# Side-chain requirements of a nanobody designed against a DUF2190 family protein

The starting design was a 118-residue nanobody (VHH) modelled against a DUF2190 family protein from Pseudomonadaceae, possibly one domain of it.

Target sequence: MSAQASKTREGEVLPIVSPGASRGKSALIQGTAFTSDVIQGEALYIFCQSLIHLAEGNTVSDTDAPIDARGGCYLNANRGRQVSVKLLAGEEPATVWIHEVR

Starting design: EVQLVESGGGLVQPGGSLRLSCAASDYILGAYYPGWYRQAPGKGREFVAAIFDGGRTGYADSVKGRFTISRDNSKNTVYLQMNSLRAEDTAVYYCAAKKWVGPWNAYWGQGTQVTVSS

Residues are numbered sequentially along each chain, not by an antibody scheme. All structures and effects on binding described here were computed, and none was measured in the laboratory.

In the binder's CDR2, F52 lay against target loop residues L51, P66, I67 and D68. Binder R56 formed salt bridges with target D68 and E91 while resting on L51 and the like-charged R70. In CDR3, W100 met target strand residue Y74, and W104 covered target L54, L75 and N76. Framework residues Y37, E46, F47 and D61 contacted target A65, T63, P66 and A89, respectively, and binder K64 hydrogen-bonded to the backbone of A89.

Each variant was compared with its parent, the best design up to that point.

## 1. W100H and P103S

Together, the CDR3 changes W100H and P103S were predicted to be beneficial, and both were kept. The tryptophan had rested on target Y74, whereas the smaller histidine only grazed C73 and Y74. Serine lightly touched target L75, where proline had made no steady contact, and binder K64 settled against target A89. Removing proline may have relaxed the loop, but neither change could be credited alone.

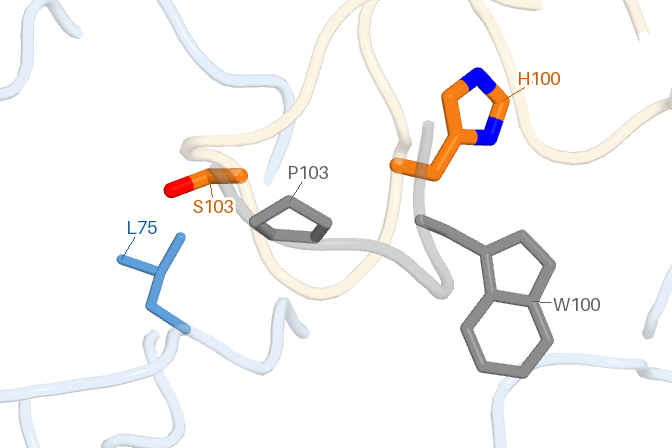
W100H and P103S near target L75, with the old binder laid onto the new pose, old side chains in gray, new ones in orange and target residues in blue. Dashes in these pictures mark polar contacts in a single prediction; the description keeps to bonds found in a majority of the models.

## 2. A106R

Predicted affinity increased with A106R in CDR3, and this variant became the parent. Unlike alanine, arginine just reached target A65. Meanwhile, binder K64 lost its packing against target A89, and binder G102 lost a backbone hydrogen bond to target Y74. These contacts did not explain the gain.

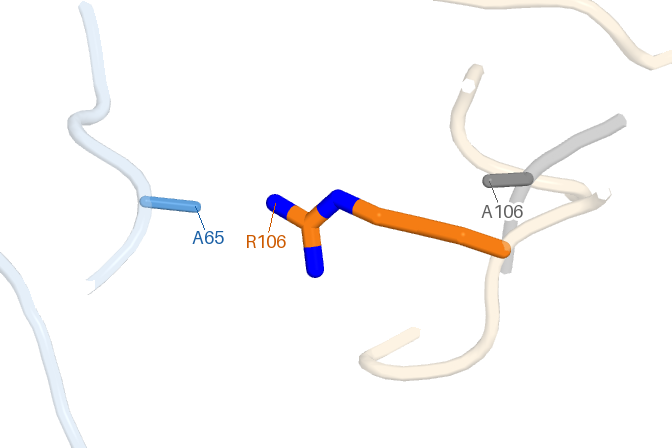
A106R beside target A65.

## 3. V101L

V101L in CDR3 was computed to be unfavorable and was discarded. Valine had brushed target Y74, and leucine added only a marginal contact with C73. Elsewhere, binder F47 gained target L88, and binder D53 formed a backbone hydrogen bond to target D68, bringing like charges together. Binder R56 lost its salt bridge to D68 and its hydrogen bond to the target Q49 backbone, which may have outweighed those additions.

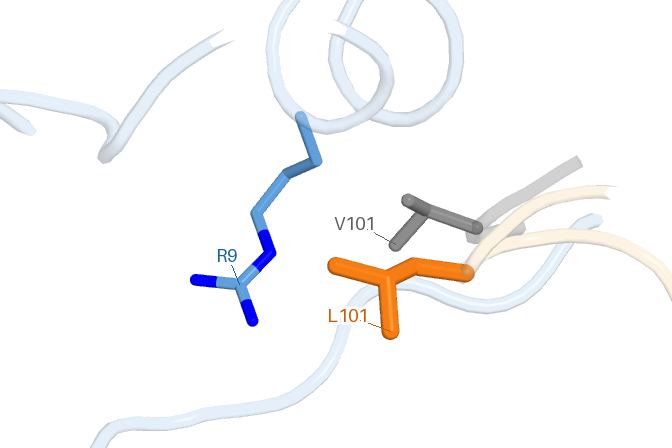
V101L with target R9.

## 4. R56V and G58T

The CDR2 pair R56V and G58T was predicted to be strongly deleterious, leaving the parent in place. The variant could not be placed reliably on the target. Valine lacks the reach and charge with which arginine bridged target D68 and E91, and threonine added bulk where glycine had skirted target L51 and L88. Either could have been responsible.

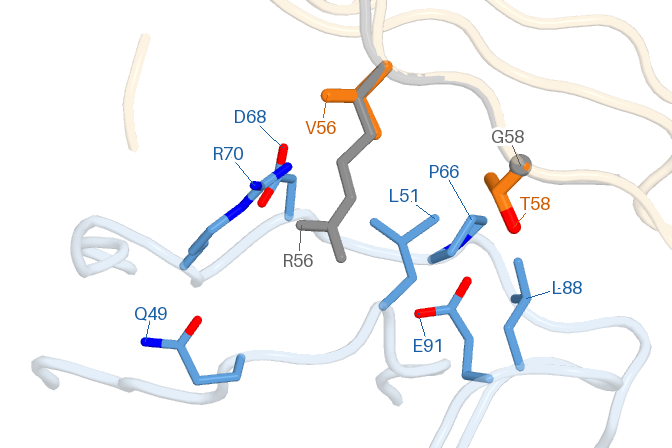
R56V and G58T laid onto the earlier design's pose, among target Q49, L51, D68, R70, L88 and E91.

## 5. W104L and R106K

Combining W104L and R106K in CDR3 was predicted to destabilize the complex severely, and neither was retained. No credible binding arrangement emerged. In the parent, W104 had spanned target L54, A55, E56, L75 and V83 and hydrogen-bonded to the N76 backbone, while binder R106 had only skimmed target A65. Losing the indole therefore seemed the likelier cause, although the pair did not isolate it.

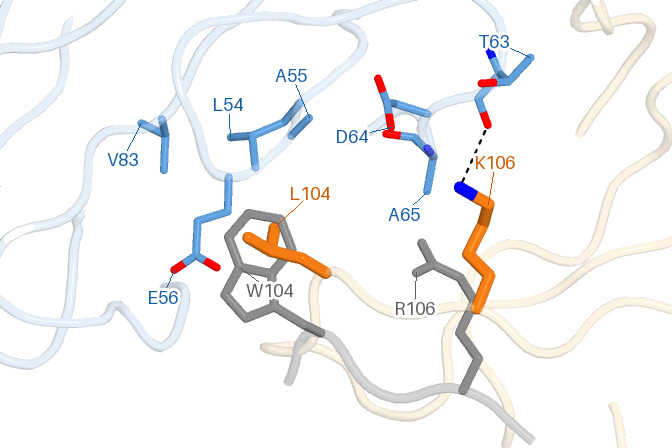
W104L and R106K with target L54, A55, E56, A65 and V83.

## 6. R56K and W104Y

With R56K in CDR2 and W104Y in CDR3, predicted affinity decreased sharply, and the variant was dropped. Its position on the target was uncertain, although charge and aromaticity were conserved. Lysine lacks the broad guanidinium group that can engage target D68 and E91 together, and tyrosine differs from tryptophan in size and hydrogen-bond geometry. At least one site apparently needed that finer fit.

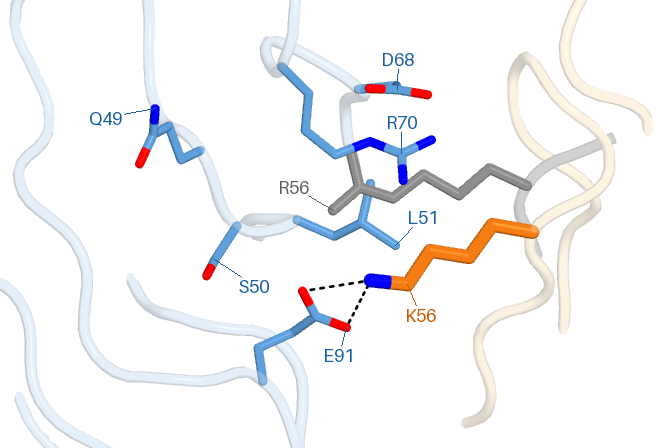
R56K among target Q49, L51, D68, R70 and E91.

## 7. D53K

The CDR2 charge reversal D53K was predicted to boost binding and was carried forward. Both aspartate and lysine made only glancing contact with target D68. The benefit was plausibly electrostatic, since replacing a negative charge with a positive one near a carboxylate can help without a direct salt bridge.

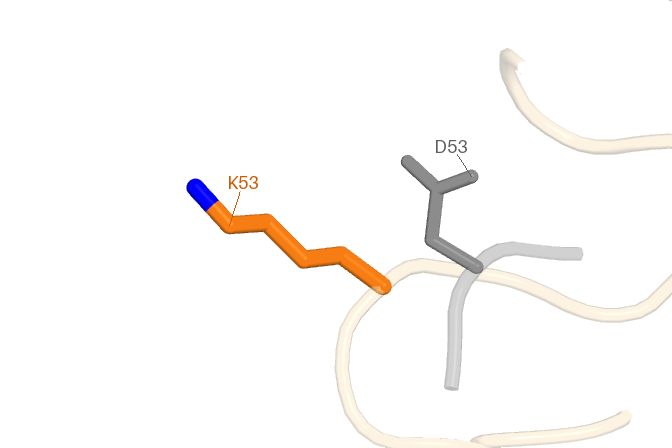
D53K, with no target residue close enough to be drawn.

## 8. Y32E

Y32E in CDR1 was predicted to diminish binding, so tyrosine stayed. Neither residue contacted the target consistently, and the contacts offered no explanation.

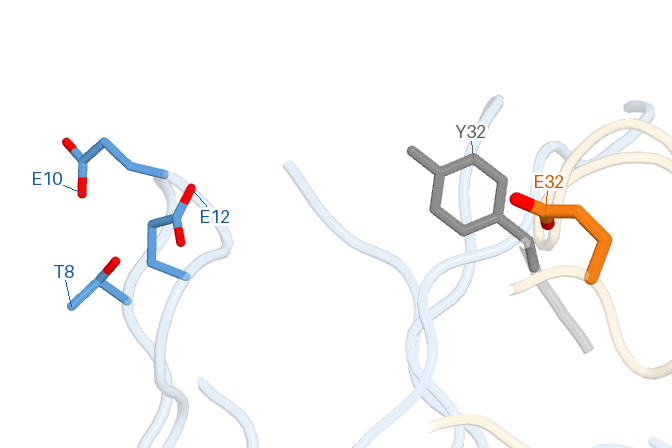
Y32E with target T8, E10 and E12.

## 9. Y32N and H100W

Y32N in CDR1, together with the CDR3 reversion H100W, was computed to be highly unfavorable and was rejected. The model found no dependable placement, even though neither replaced residue had held a steady target contact in the parent. Because the starting design had accommodated W100, the cause may have been the asparagine or the tryptophan's altered surroundings.

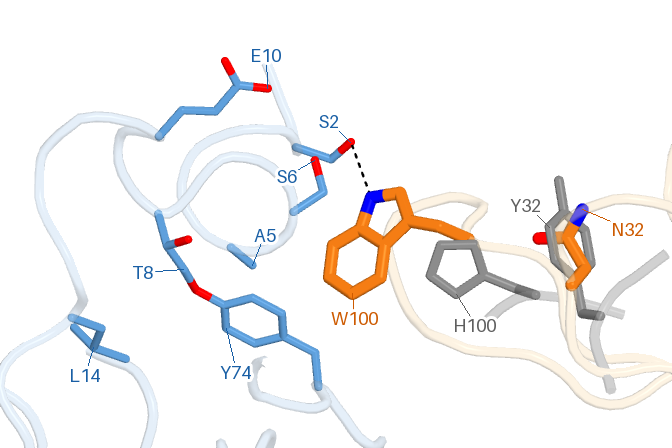
Y32N and H100W with target residues including T8, E10, L14 and Y74.

## 10. W104L

On its own, W104L was predicted to be strongly deleterious, and the parent stood. Leucine reached target L75 but gave up L54, A55, E56, V83 and the hydrogen bond to the N76 backbone. Binder R56 also lost its packing and salt bridge with target D68, although binder K53 gained backbone hydrogen bonds to target D68 and R70. Hydrophobicity alone seemed insufficient on these strands, where the indole supplied both a broad surface and a hydrogen-bond donor.

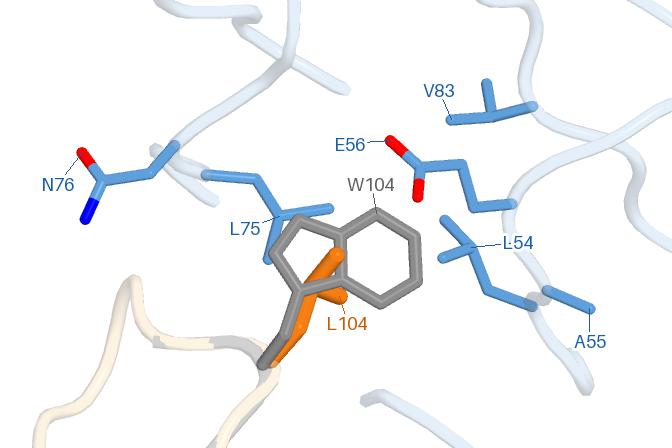
W104L against target L54, A55, E56, L75, N76 and V83.

## 11. Y32F

Predicted affinity decreased with Y32F, which was not kept. Neither ring engaged the target steadily, yet the binder shifted. Its R106 came to rest on target A65 while its Y37 left that residue, and target T63 lost both its contact with binder E46 and its backbone hydrogen bond with binder F47. A looser framework grip may explain the decline, though its link to the missing hydroxyl was unclear.

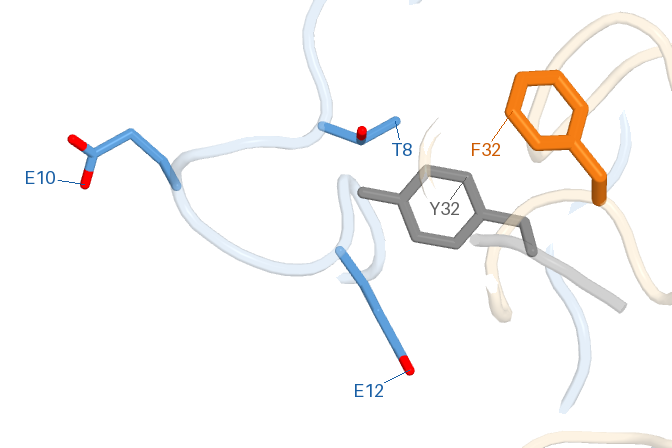
Y32F with target T8, E10 and E12.

## 12. F52N

F52N in CDR2 was predicted to diminish binding greatly and was set aside. Phenylalanine had nestled among target L51, P66, I67 and D68, whereas the variant had no well-defined binding mode. A small polar amide was probably a poor match for this largely nonpolar patch.

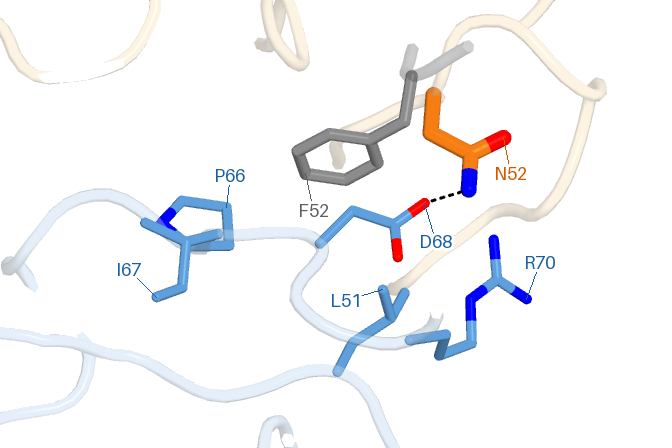
F52N among target L51, P66, I67, D68 and R70.

## 13. Y32H and Y33F

The adjacent CDR1 changes Y32H and Y33F were predicted to stabilize the complex, giving a new parent. Histidine made light contact with target E12, where tyrosine had had no steady partner. At binder position 33, tyrosine had only grazed target D68, but phenylalanine lay against I67, D68 and C73. Removing the hydroxyl may have let the ring settle more deeply, although the two contributions were not separated.

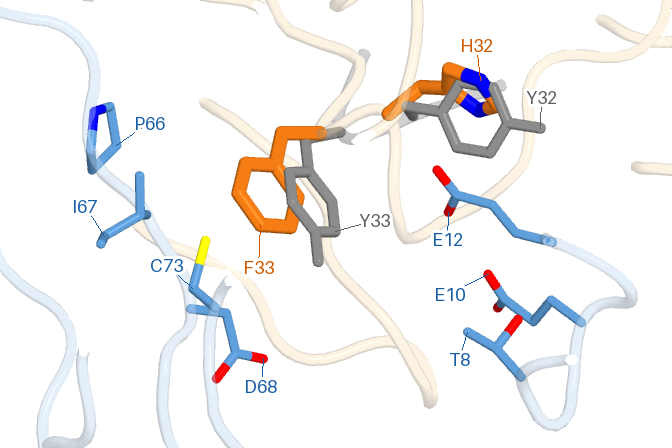
Y32H and Y33F with target residues including E12, I67, D68 and C73.

## 14. F33R and W104F

F33R in CDR1 with W104F in CDR3 was computed to be very unfavorable, and both were abandoned. The complex could not be modelled with confidence. Arginine put a flexible, charged chain where a ring had covered target I67, D68 and C73, while phenylalanine could not donate tryptophan's hydrogen bond to target N76. Either mismatch might have sufficed.

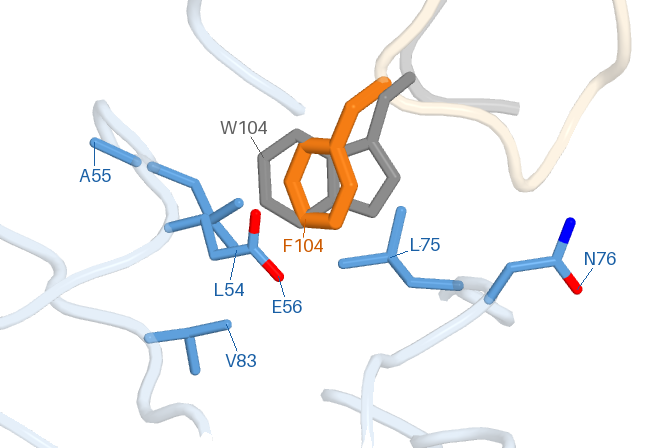
W104F against target L54, A55, E56, L75, N76 and V83.

## 15. S103L

S103L in CDR3 was predicted to destabilize the complex markedly, so serine was retained. Serine had brushed target L75 and N76, and leucine made fuller contact with L54 and L75. Binder K53 also gained interactions with target D68 and G72. However, binder F33 lost target C73, and binder R56 lost its hydrogen bond to target Q49 and its salt bridge to D68. The added bulk may have improved local packing at the expense of the wider fit.

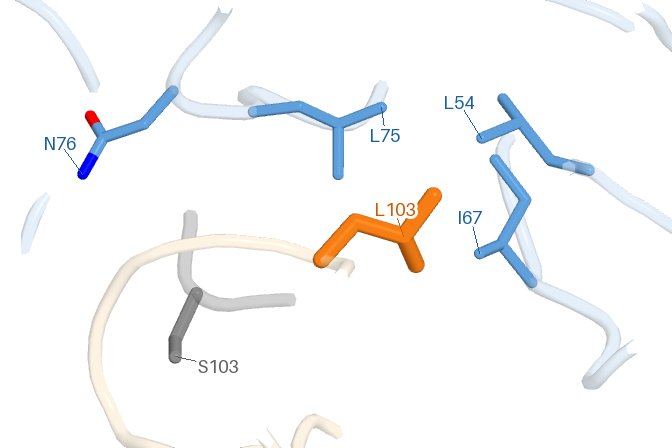
S103L near target L54, I67, L75 and N76.

## 16. R56F

A large decrease in predicted affinity followed R56F in CDR2, and the parent was unchanged. No trustworthy placement was obtained. Phenylalanine would avoid repulsion from target R70, but it could replace neither the salt bridges to D68 and E91 nor the hydrogen bond to Q49, suggesting that these mattered more.

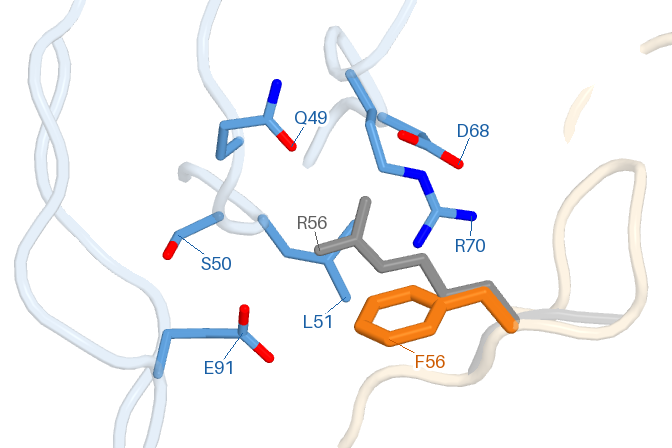
R56F laid onto the earlier design's pose, among target Q49, L51, D68, R70 and E91.

## 17. V101R and S103G

The CDR3 changes V101R and S103G were jointly predicted to be deleterious and were not adopted. In this parent, valine lay against target E12 and L14, whereas arginine merely skimmed Y74. Glycine kept serine's light contacts with target L75 and N76, and binder F33 lost target D68. Reduced packing or a more flexible loop could account for the result.

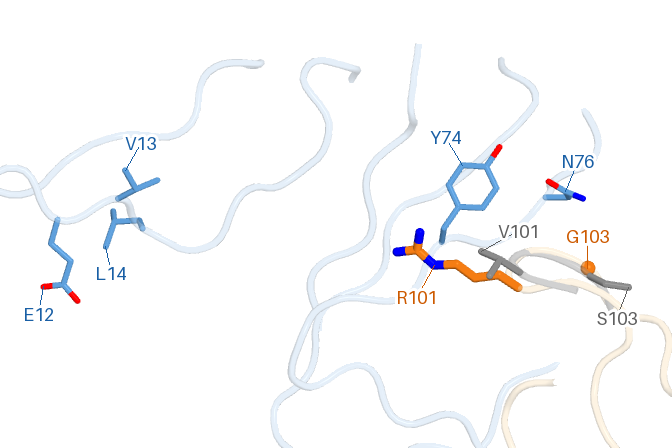
V101R and S103G with target E12, V13, L14, Y74 and N76.

## 18. K98L

K98L in CDR3 was computed to be unfavorable, and lysine remained. It had lightly touched target C73 and Y74, while leucine found no steady partner. Binder K53 gained packing and hydrogen bonds with target D68, but binder F47 lost its packing against target T63. The cost may thus have been indirect.

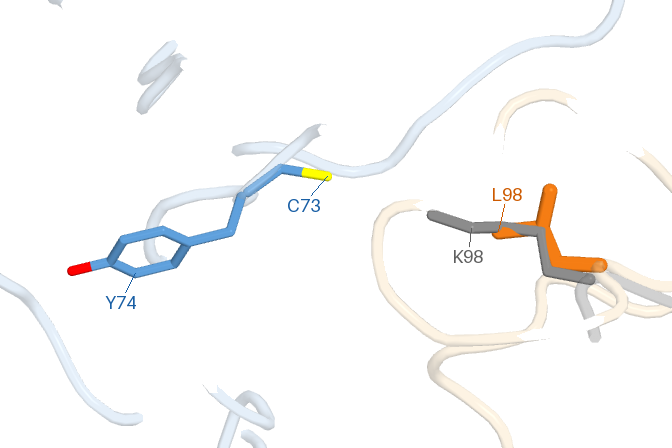
K98L beside target C73 and Y74.

## The best design and what the target favors

Variant 13 was the best overall, carrying Y32H, Y33F, D53K, W100H, P103S and A106R. Its interface was modelled with confidence, and it was computed to be far more favorable than the starting design.

Final design: EVQLVESGGGLVQPGGSLRLSCAASDYILGAHFPGWYRQAPGKGREFVAAIFKGGRTGYADSVKGRFTISRDNSKNTVYLQMNSLRAEDTAVYYCAAKKHVGSWNRYWGQGTQVTVSS

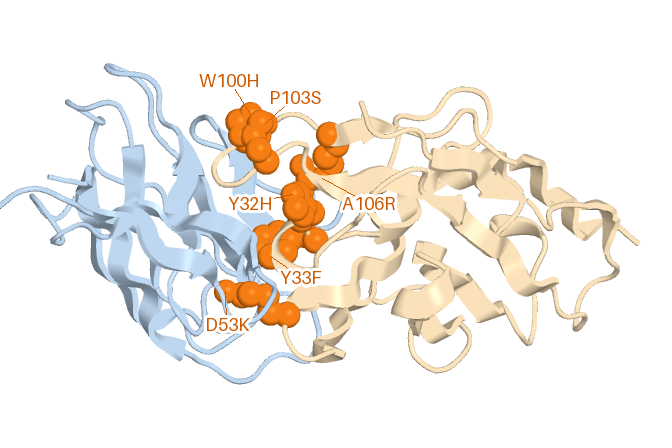
The whole final complex, with the target in pale blue, the binder in pale orange and side chains that differ from the start as orange spheres.

The predictions favored a binder anchored by tryptophan at 104, covering the target strands around L54 and L75; phenylalanine at 52, on the target loops around L51, P66 and I67; and arginine at 56, bridging target D68 and E91. In support, they favored phenylalanine at 33 paired with histidine at 32, a positive residue at 53, valine at 101 against target E12 and L14, histidine at 100 paired with a small serine at 103, and arginine at 106. Binder L29 and G30 near target E10, a backbone hydrogen bond between binder G102 and target N76, and framework contacts around target T63 to P66 and A89 completed the interface.

The predictions disfavored every tested replacement of an anchor, as well as leucine at 98, 101 or 103 and glutamate or phenylalanine at 32. Added hydrophobic bulk did not pay where it coincided with the loss of the salt bridge between binder R56 and target D68.